The target is the flagellar secretion chaperone FliS from Xanthomonadaceae.

Target sequence: MPMSPRSHAAEYRQNHLEGKVMDADPHKLVSLLLAGACDRIRLAEACLEQGDQARKGKAIGEACAIVGHLDGSLDHEAGGEVAGNLSALYDYVVRRLTAANLHNDGQGLRESLSLLAEVDAAWNAIPAQQRQLQPNGGAA

Starting binder sequence: MTLSEALAKMQKAQGKAYLERLFKALEGIYIELVDDNDDGDEFLIELIDAYESLKRYIMEQEAKNA

In silico complex, binder last:
Amino acid sequence: MPMSPRSHAAEYRQNHLEGKVMDADPHKLVSLLLAGACDRIRLAEACLEQGDQARKGKAIGEACAIVGHLDGSLDHEAGGEVAGNLSALYDYVVRRLTAANLHNDGQGLRESLSLLAEVDAAWNAIPAQQRQLQPNGGAA
Amino acid sequence: MTLSEALAKMQKAQGKAYLERLFKALEGIYIELVDDNDDGDEFLIELIDAYESLKRYIMEQEAKNA
């Protein structure tokens, strides 16, 4: 009784969701990504201190991937100047991380982490009522 | 205006296009990170959960708002 890749994938997803599905929303997704990037920069700092070049590079590469995709997810039409400013910050962080990786620059890692942590903190400070995506939410 | 207030305004203004880009971002991150799947399993598991939950949320909102 052969299982098709499609059927197996659907079953896998369903089983996975039963354990953890409840309340994901766009705000929580961005929070997860920001935390994931910050954690990887912290790991890169530790690896740099230990001389573990391979793990340092892997952590930085993953952080760059996360931040780059966060940048790509921005809707500049709807988000306007704020989206542009955040995109510029994300772009700076990726460039700073890349240079820090090349030059083993711990200060660059700390600056990158500080910038992302500020965004993460501000993101999580958004009141729960304002976290939902409702372009006409005020009915005004 | 604080950074949090600015982000809240941006978030509130965003709609369907943002959700689609966020879906693509999650997929892209997963694909890039799963190729280096050494010690990121918990994050990747949460990422998959978040992706599927967002997909379900959007499908529910579309069904209710149709």

Every structure and binding effect described here is inferred by computation rather than measured.

With leucine in place of Ala13 and isoleucine in place of Glu32, how does the binder compare with the starting design, our first baseline?

Result: It is predicted to bind far worse, with no reliable bound structure. The binder's Ala13 only grazes the target's Ala78, while its Glu32 rests on target Ala65 and hydrogen-bonds to His69. Isoleucine cannot make that bond, though the bulkier residue at 13 may also matter.

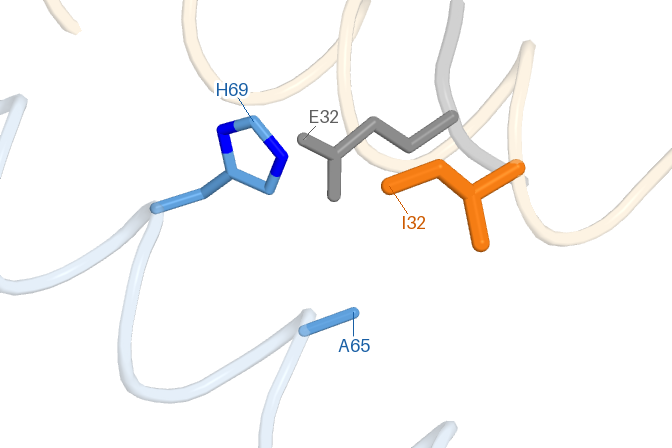
Isoleucine in place of Glu32 near target Ala65 and His69, with the old side chain gray, the new one orange and target residues blue. These views use one predicted model apiece and draw its polar contacts as dashes; the text goes by what most predictions agree on, which may be fewer bonds.

Which is predicted to bind more strongly, the baseline or a mutant with arginine in place of Tyr18, leucine in place of Ile29 and isoleucine in place of Leu33?

Result: The baseline, by a wide predicted margin; the mutant cannot be placed with confidence. In the binder's second helix, Ile29 contacts target Leu33, Ile66 and His69, and binder Leu33 meets target Glu62 and Ile66. Shifting the branch points of these side chains may spoil the fit, as may a charge at 18 beside target Pro26 and Val30.

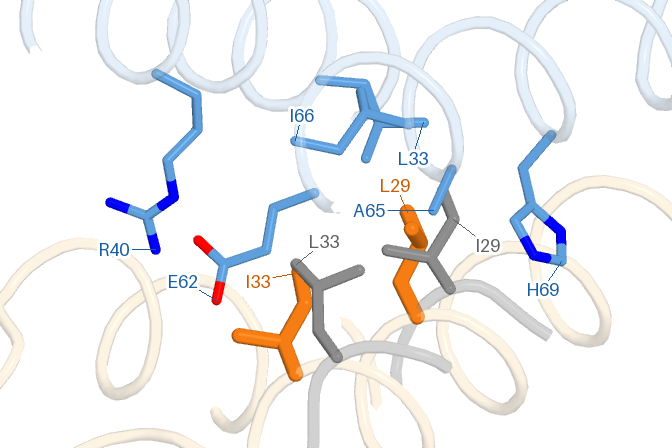
Leucine in place of Ile29 and isoleucine in place of Leu33, with target Leu33, Glu62, Ile66 and His69.

Does predicted binding survive phenylalanine in place of Leu47 and leucine in place of Glu52?

Result: No, it is predicted to weaken sharply. Both sit in the binder's third helix. Phe47 settles against target Leu33, which Leu47 only brushed, while Leu52 loses most of glutamate's contact with target Leu17. That exchange hardly explains so large a drop.

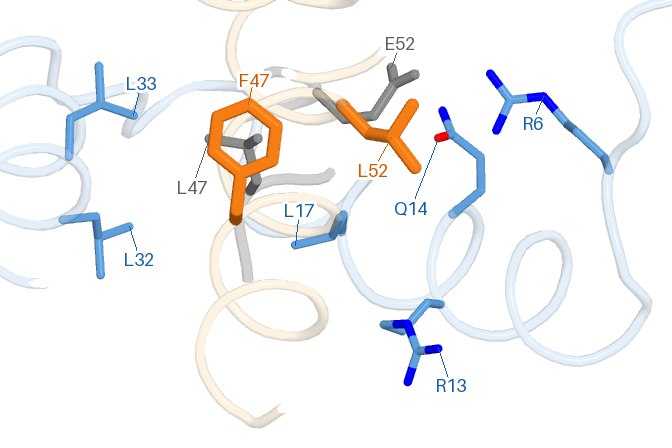
Phenylalanine in place of Leu47 and leucine in place of Glu52, with target Leu17, Leu32 and Leu33.

With tryptophan in place of Tyr18 and lysine in place of Arg21, how does the binder compare with the baseline?

Result: It is predicted to bind better, and becomes the baseline. Where Tyr18 made only glancing contacts, Trp18 lies against target Pro26, Val30, Asp75 and Leu133, suggesting that the larger ring fills spare room. Lys21 gives up arginine's hydrogen bond to the backbone of target Leu74, but stays on Ser73 and reaches Asp75, whose charge complements its own. Either substitution could be responsible.

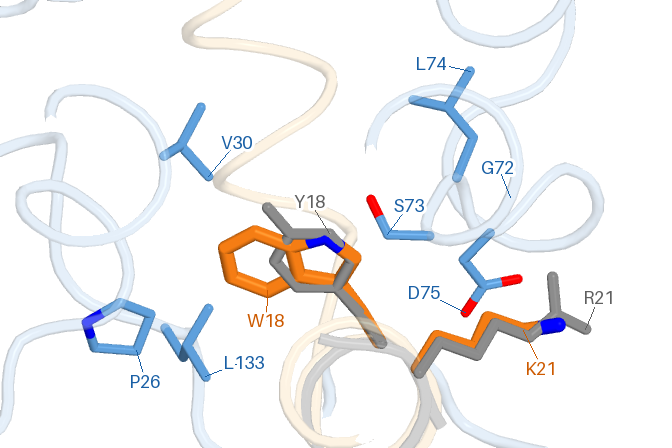
Tryptophan in place of Tyr18 and lysine in place of Arg21, with target Pro26, Val30, Ser73, Asp75 and Leu133.

Which is expected to bind more strongly, the baseline or a mutant with glutamine in place of Leu19 and tyrosine in place of Phe43?

Result: The baseline is predicted to be far stronger, and no dependable complex emerges for the mutant. The binder's Leu19 covers target Pro26 and Leu133, and its Phe43 nestles among target Leu32, Gly36, Arg40 and Ile66. Both substitutions bring polar groups into largely nonpolar contacts, where they may lack hydrogen-bonding partners.

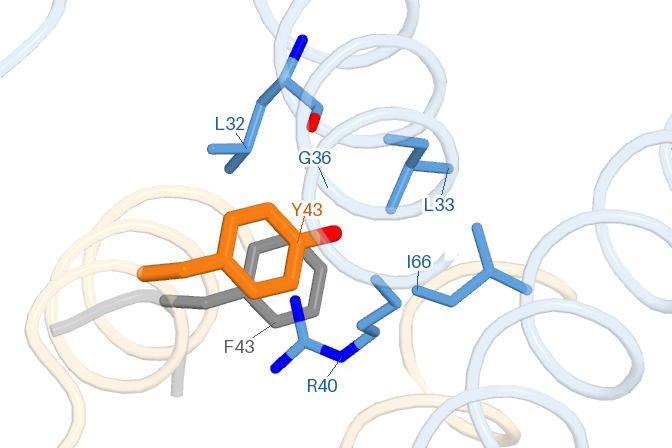
Tyrosine in place of Phe43, overlaid on the baseline pose with target Leu32, Gly36, Arg40 and Ile66.

Does modelled binding survive leucine in place of Lys16, together with glutamine in place of Leu19 and tyrosine in place of Phe43?

Result: No, predicted binding again falls steeply, with no trustworthy pose. The binder's Lys16 has no lasting contact with the target, and leucine there does not rescue the other two substitutions.

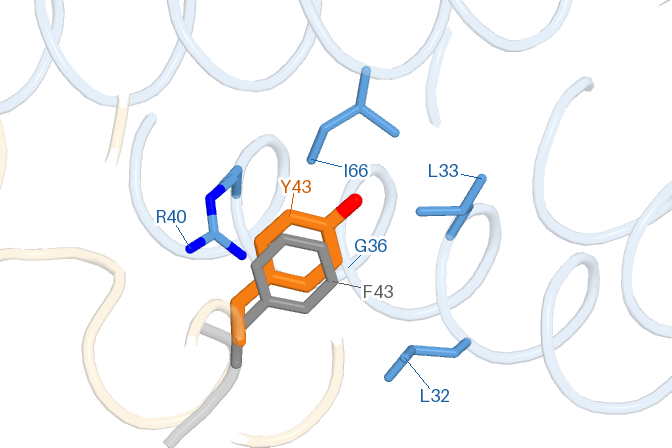
Tyrosine in place of Phe43, superimposed on the baseline pose beside target Leu32, Leu33, Gly36, Arg40 and Ile66.

With phenylalanine in place of Gln11 and leucine in place of Lys16, how does the binder compare with the baseline?

Result: It is expected to bind better, and both substitutions carry forward. In the first helix, Phe11 loses glutamine's hydrogen bond to the backbone of target Arg131, but keeps contact with that residue and Trp123 and adds His27 and Gln132. Leu16 makes no consistent target contact here. The broad ring is the more visible explanation, although leucine could help by favoring the binder's helix.

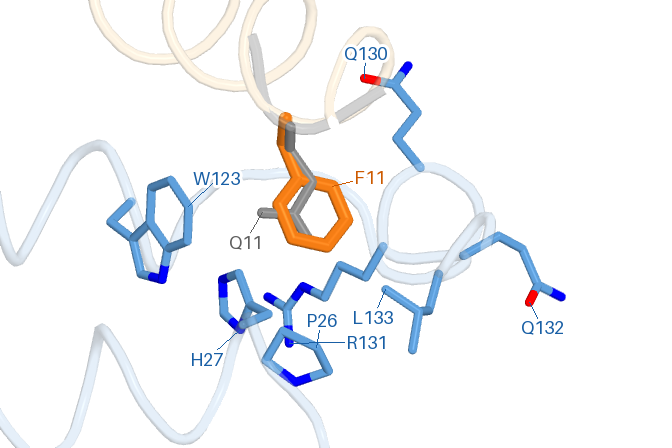
Phenylalanine in place of Gln11, with target His27, Trp123, Arg131 and Gln132.

Which is computed to bind more strongly, the baseline or a mutant with asparagine in place of Leu3, glutamate in place of Asp36 and isoleucine in place of Ser53?

Result: Neither; they look equivalent in the prediction, so the baseline stays. Asn3 loosens leucine's contact with target Ala122. In the binder's loop, Glu36 loses a backbone hydrogen bond to target Lys58, and neighboring Asn37 loses its bonds to target Lys58 and Glu62. Ile53, however, gains nonpolar contact with target Met22 and Ala24, so gains and losses may cancel.

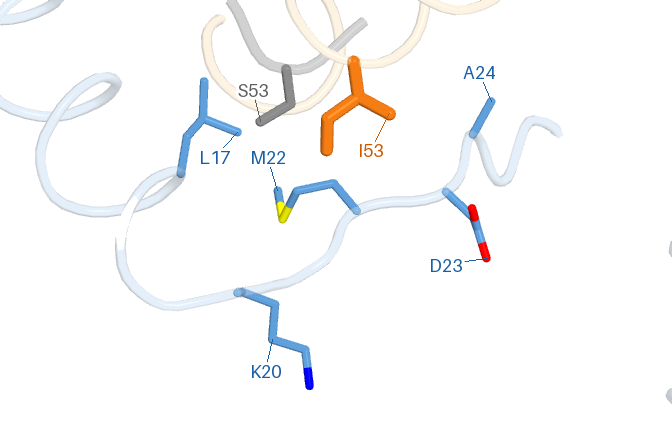
Isoleucine in place of Ser53, with target Met22 and Ala24.

Does predicted binding survive histidine in place of Leu7 and isoleucine in place of Leu26?

Result: No, the predicted loss is large. Leu7 lies on target Ala122 and Trp123, whereas His7 sits among target Leu86, Val119, Trp123 and Ile126, greasy surroundings for a polar ring. Meanwhile binder Ile26 keeps leucine's contact with target Leu29 but loses target Leu33. Either change could be costly.

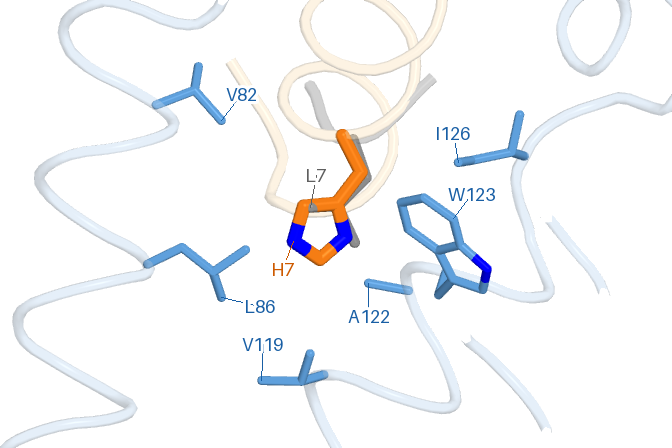
Histidine in place of Leu7, with target Leu86, Val119, Ala122, Trp123 and Ile126.

With leucine in place of Ala13, phenylalanine in place of Leu22 and lysine in place of Leu33, how does the binder compare with the baseline?

Result: It is predicted to bind much worse, and its position is uncertain. The binder's Leu22 fits against target Pro26, Leu29 and Val30, where a ring may be too bulky. Binder Ala13 now rests on target Ala78 and may also lack room to grow. Lysine at 33 could in principle pair with target Glu62, leucine's partner, but no benefit shows in this combination.

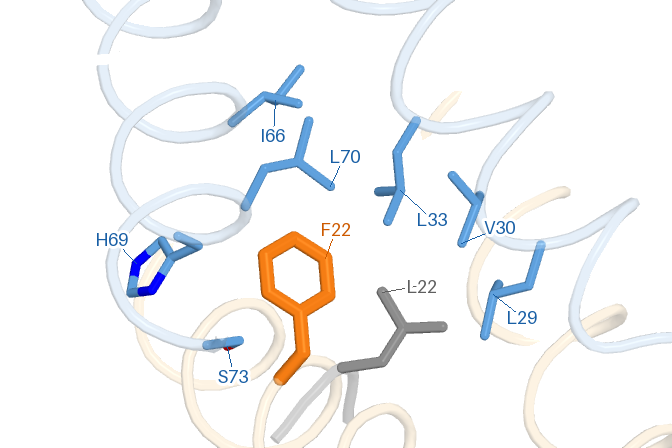
Phenylalanine in place of Leu22, with target Leu29, Val30, Leu33 and His69.

Which is predicted to bind more strongly, the baseline or a mutant with lysine in place of both Leu22 and Ala25 and tyrosine in place of Phe43?

Result: The baseline is computed to be far stronger; the mutant has no convincing pose. Lysine at 22 would put a charge on the target's hydrophobic patch around Leu29, and at 25 it could crowd target His69, which alanine lies against. Tyrosine at 43 recurs in a poor mutant, but has not been tested alone.

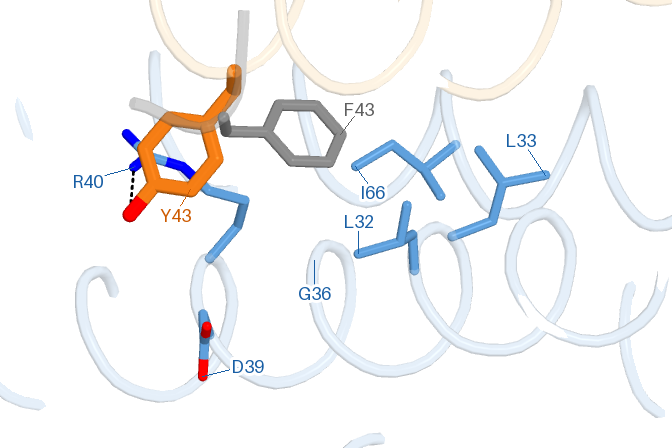
Tyrosine in place of Phe43, with target Leu32, Gly36, Asp39, Arg40 and Ile66.

Does modelled binding survive valine in place of Leu16, histidine in place of Asp41 and leucine in place of Glu46?

Result: No, it is predicted to drop heavily, leaving no credible complex. The binder's Asp41 skims target Arg40 and its Glu46 leans on target Leu32. Removing acids near that arginine may hurt, and valine suits helices less than leucine does, but the contacts give no clear cause.

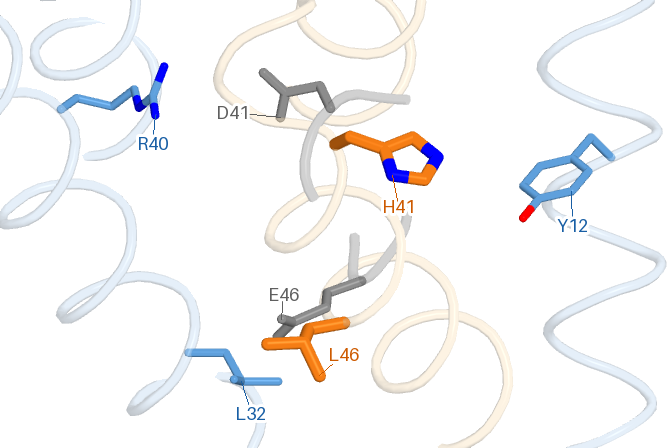
Leucine in place of Glu46 and histidine in place of Asp41, with target Tyr12, Leu32 and Arg40.

With aspartate in place of Glu32, leucine in place of Phe43 and phenylalanine in place of Leu54, how does the binder compare with the baseline?

Result: Its predicted binding is far worse, without a reliable pose. The shorter aspartate may not reach target His69, and leucine would cover less of the target surface between Leu32 and Ile66 than the ring does. Binder Leu54 only brushes target Ala24 and Leu29, so the effect there is harder to guess.

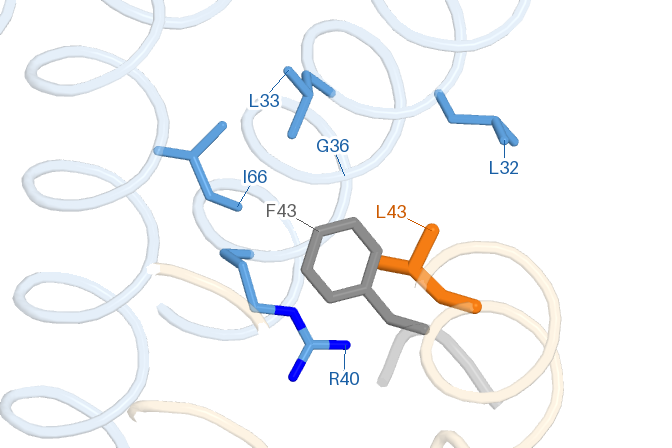
Leucine in place of Phe43, with target Leu32, Leu33, Gly36, Arg40 and Ile66.

Which is expected to bind more strongly, the baseline or a mutant with tryptophan in place of Gly28, asparagine in place of Ala50 and proline in place of Leu54?

Result: The prediction heavily favors the baseline and cannot confidently place the mutant. Tryptophan adds great bulk where glycine just grazes target His69. Asparagine puts a polar amide where alanine touches target Leu29, and proline probably disrupts the binder's third helix.

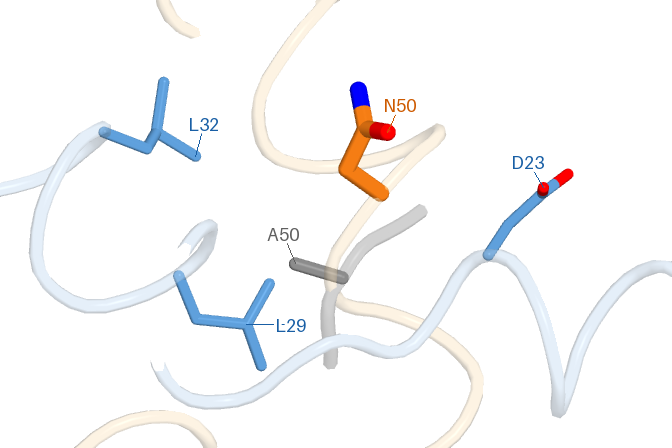
Asparagine in place of Ala50, overlaid on the baseline pose with target Asp23, Leu29 and Leu32.

Does predicted binding survive glutamine in place of Ala6, serine in place of Asp36 and leucine in place of Ala50?

Result: Yes, and it is predicted to improve, making this mutant the baseline. Gln6 keeps alanine's contact with target Val82, and Ser36 keeps the backbone hydrogen bond to target Lys58. Leu50 extends beyond alanine's contact with target Leu29 to reach Lys28 and Leu32, and binder Leu47 now meets target Leu32 too. Fuller hydrophobic packing is a plausible cause, though no substitution is isolated.

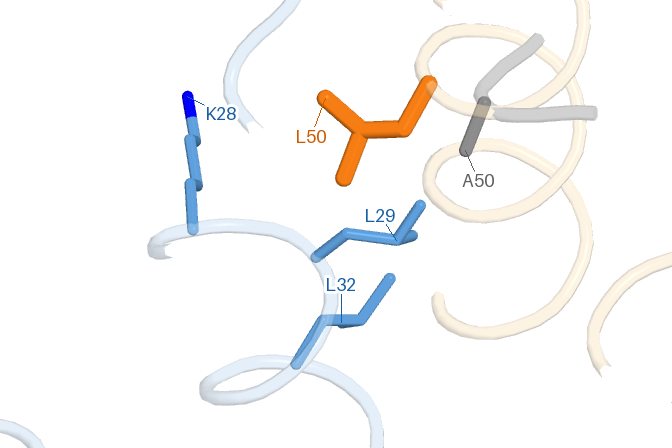
Leucine in place of Ala50, with target Lys28, Leu29 and Leu32.

With lysine in place of Ala17, glycine in place of Ser53 and alanine in place of Lys64, how does the binder compare with the baseline?

Result: It is predicted to bind comparably, and is not carried forward. Lys17 forms salt bridges with target Asp75 and Glu77, where alanine hardly reached Asp75, but binder Trp18 loses a hydrogen bond to the backbone of target Ser73. Binder position 53 stays marginal and 64 stays out of contact. Salt bridges often gain little when they compete with water, which may apply here.

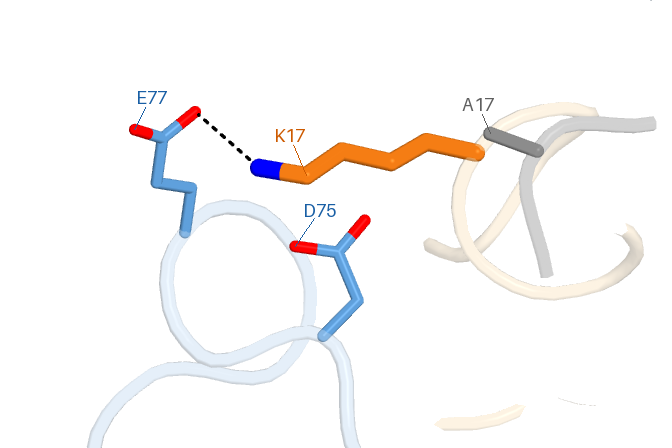
Lysine in place of Ala17, with target Asp75 and Glu77.

Which is computed to bind more strongly, the baseline or a mutant with phenylalanine in place of Leu7 and tryptophan in place of Leu26?

Result: The baseline is expected to be much stronger. Phe7 adds target Val82, Leu86, Val119 and Ile126 to leucine's partners, yet binder Trp26 loses target Leu33 and binder Phe11 slips off target Pro26. As with histidine at 7 and isoleucine at 26, wider contact at 7 accompanies lost contact at 26, and their effects cannot be separated.

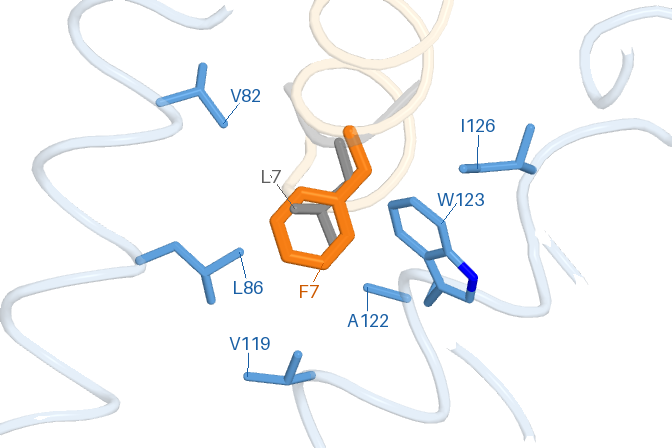
Phenylalanine in place of Leu7, with target Val82, Leu86, Val119, Ala122, Trp123 and Ile126.

The best design overall carries Gln6, Phe11, Leu16, Trp18, Lys21, Ser36 and Leu50. It is predicted to bind far better than the starting design, with a confidently modelled interface.

Final binder sequence: MTLSEQLAKMFKAQGLAWLEKLFKALEGIYIELVDSNDDGDEFLIELIDLYESLKRYIMEQEAKNA

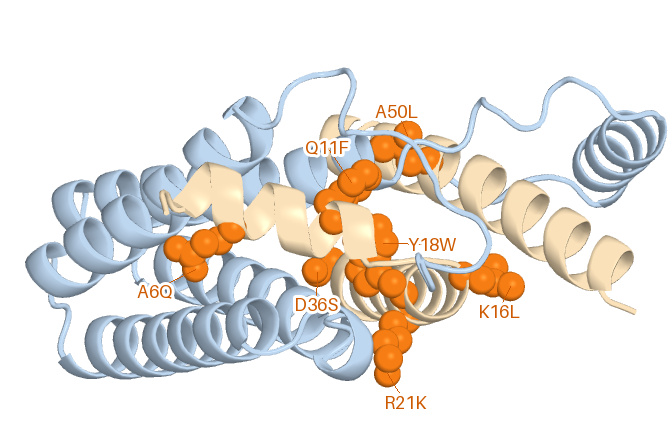
The final complex, with the target pale blue, the binder pale orange and side chains that differ from the start as orange spheres.

The predictions favor a hydrophobic binder face over target Pro26, Leu29, Val30, Leu32, Leu33 and Ile66, built from leucines at binder positions 19, 22, 26 and 33, isoleucine at 29 and phenylalanine at 43. The binder's Leu7 and Met10 extend it toward target Trp123 and Val82. Each improved mutant includes a larger hydrophobic side chain at an existing contact: tryptophan at 18 by target Pro26 and Val30, phenylalanine at 11 by target His27 and Trp123, or leucine at 50 by target Leu29 and Leu32.

Among polar contacts, the favored design keeps binder Glu32 bonded to target His69, Lys21 beside target Asp75, and the Ser36 backbone and Asn37 bonded to target Lys58. Added salt bridges from binder position 17 come with no net predicted gain.

The predictions argue against polar or charged groups in the hydrophobic face, proline within a helix, and reshaping binder residues 7, 22, 26, 29 and 43, even conservatively. Because substitutions always come in groups, these are leanings rather than verdicts on single residues. Overall, the predictions favor filling spare room while preserving the packing already in place.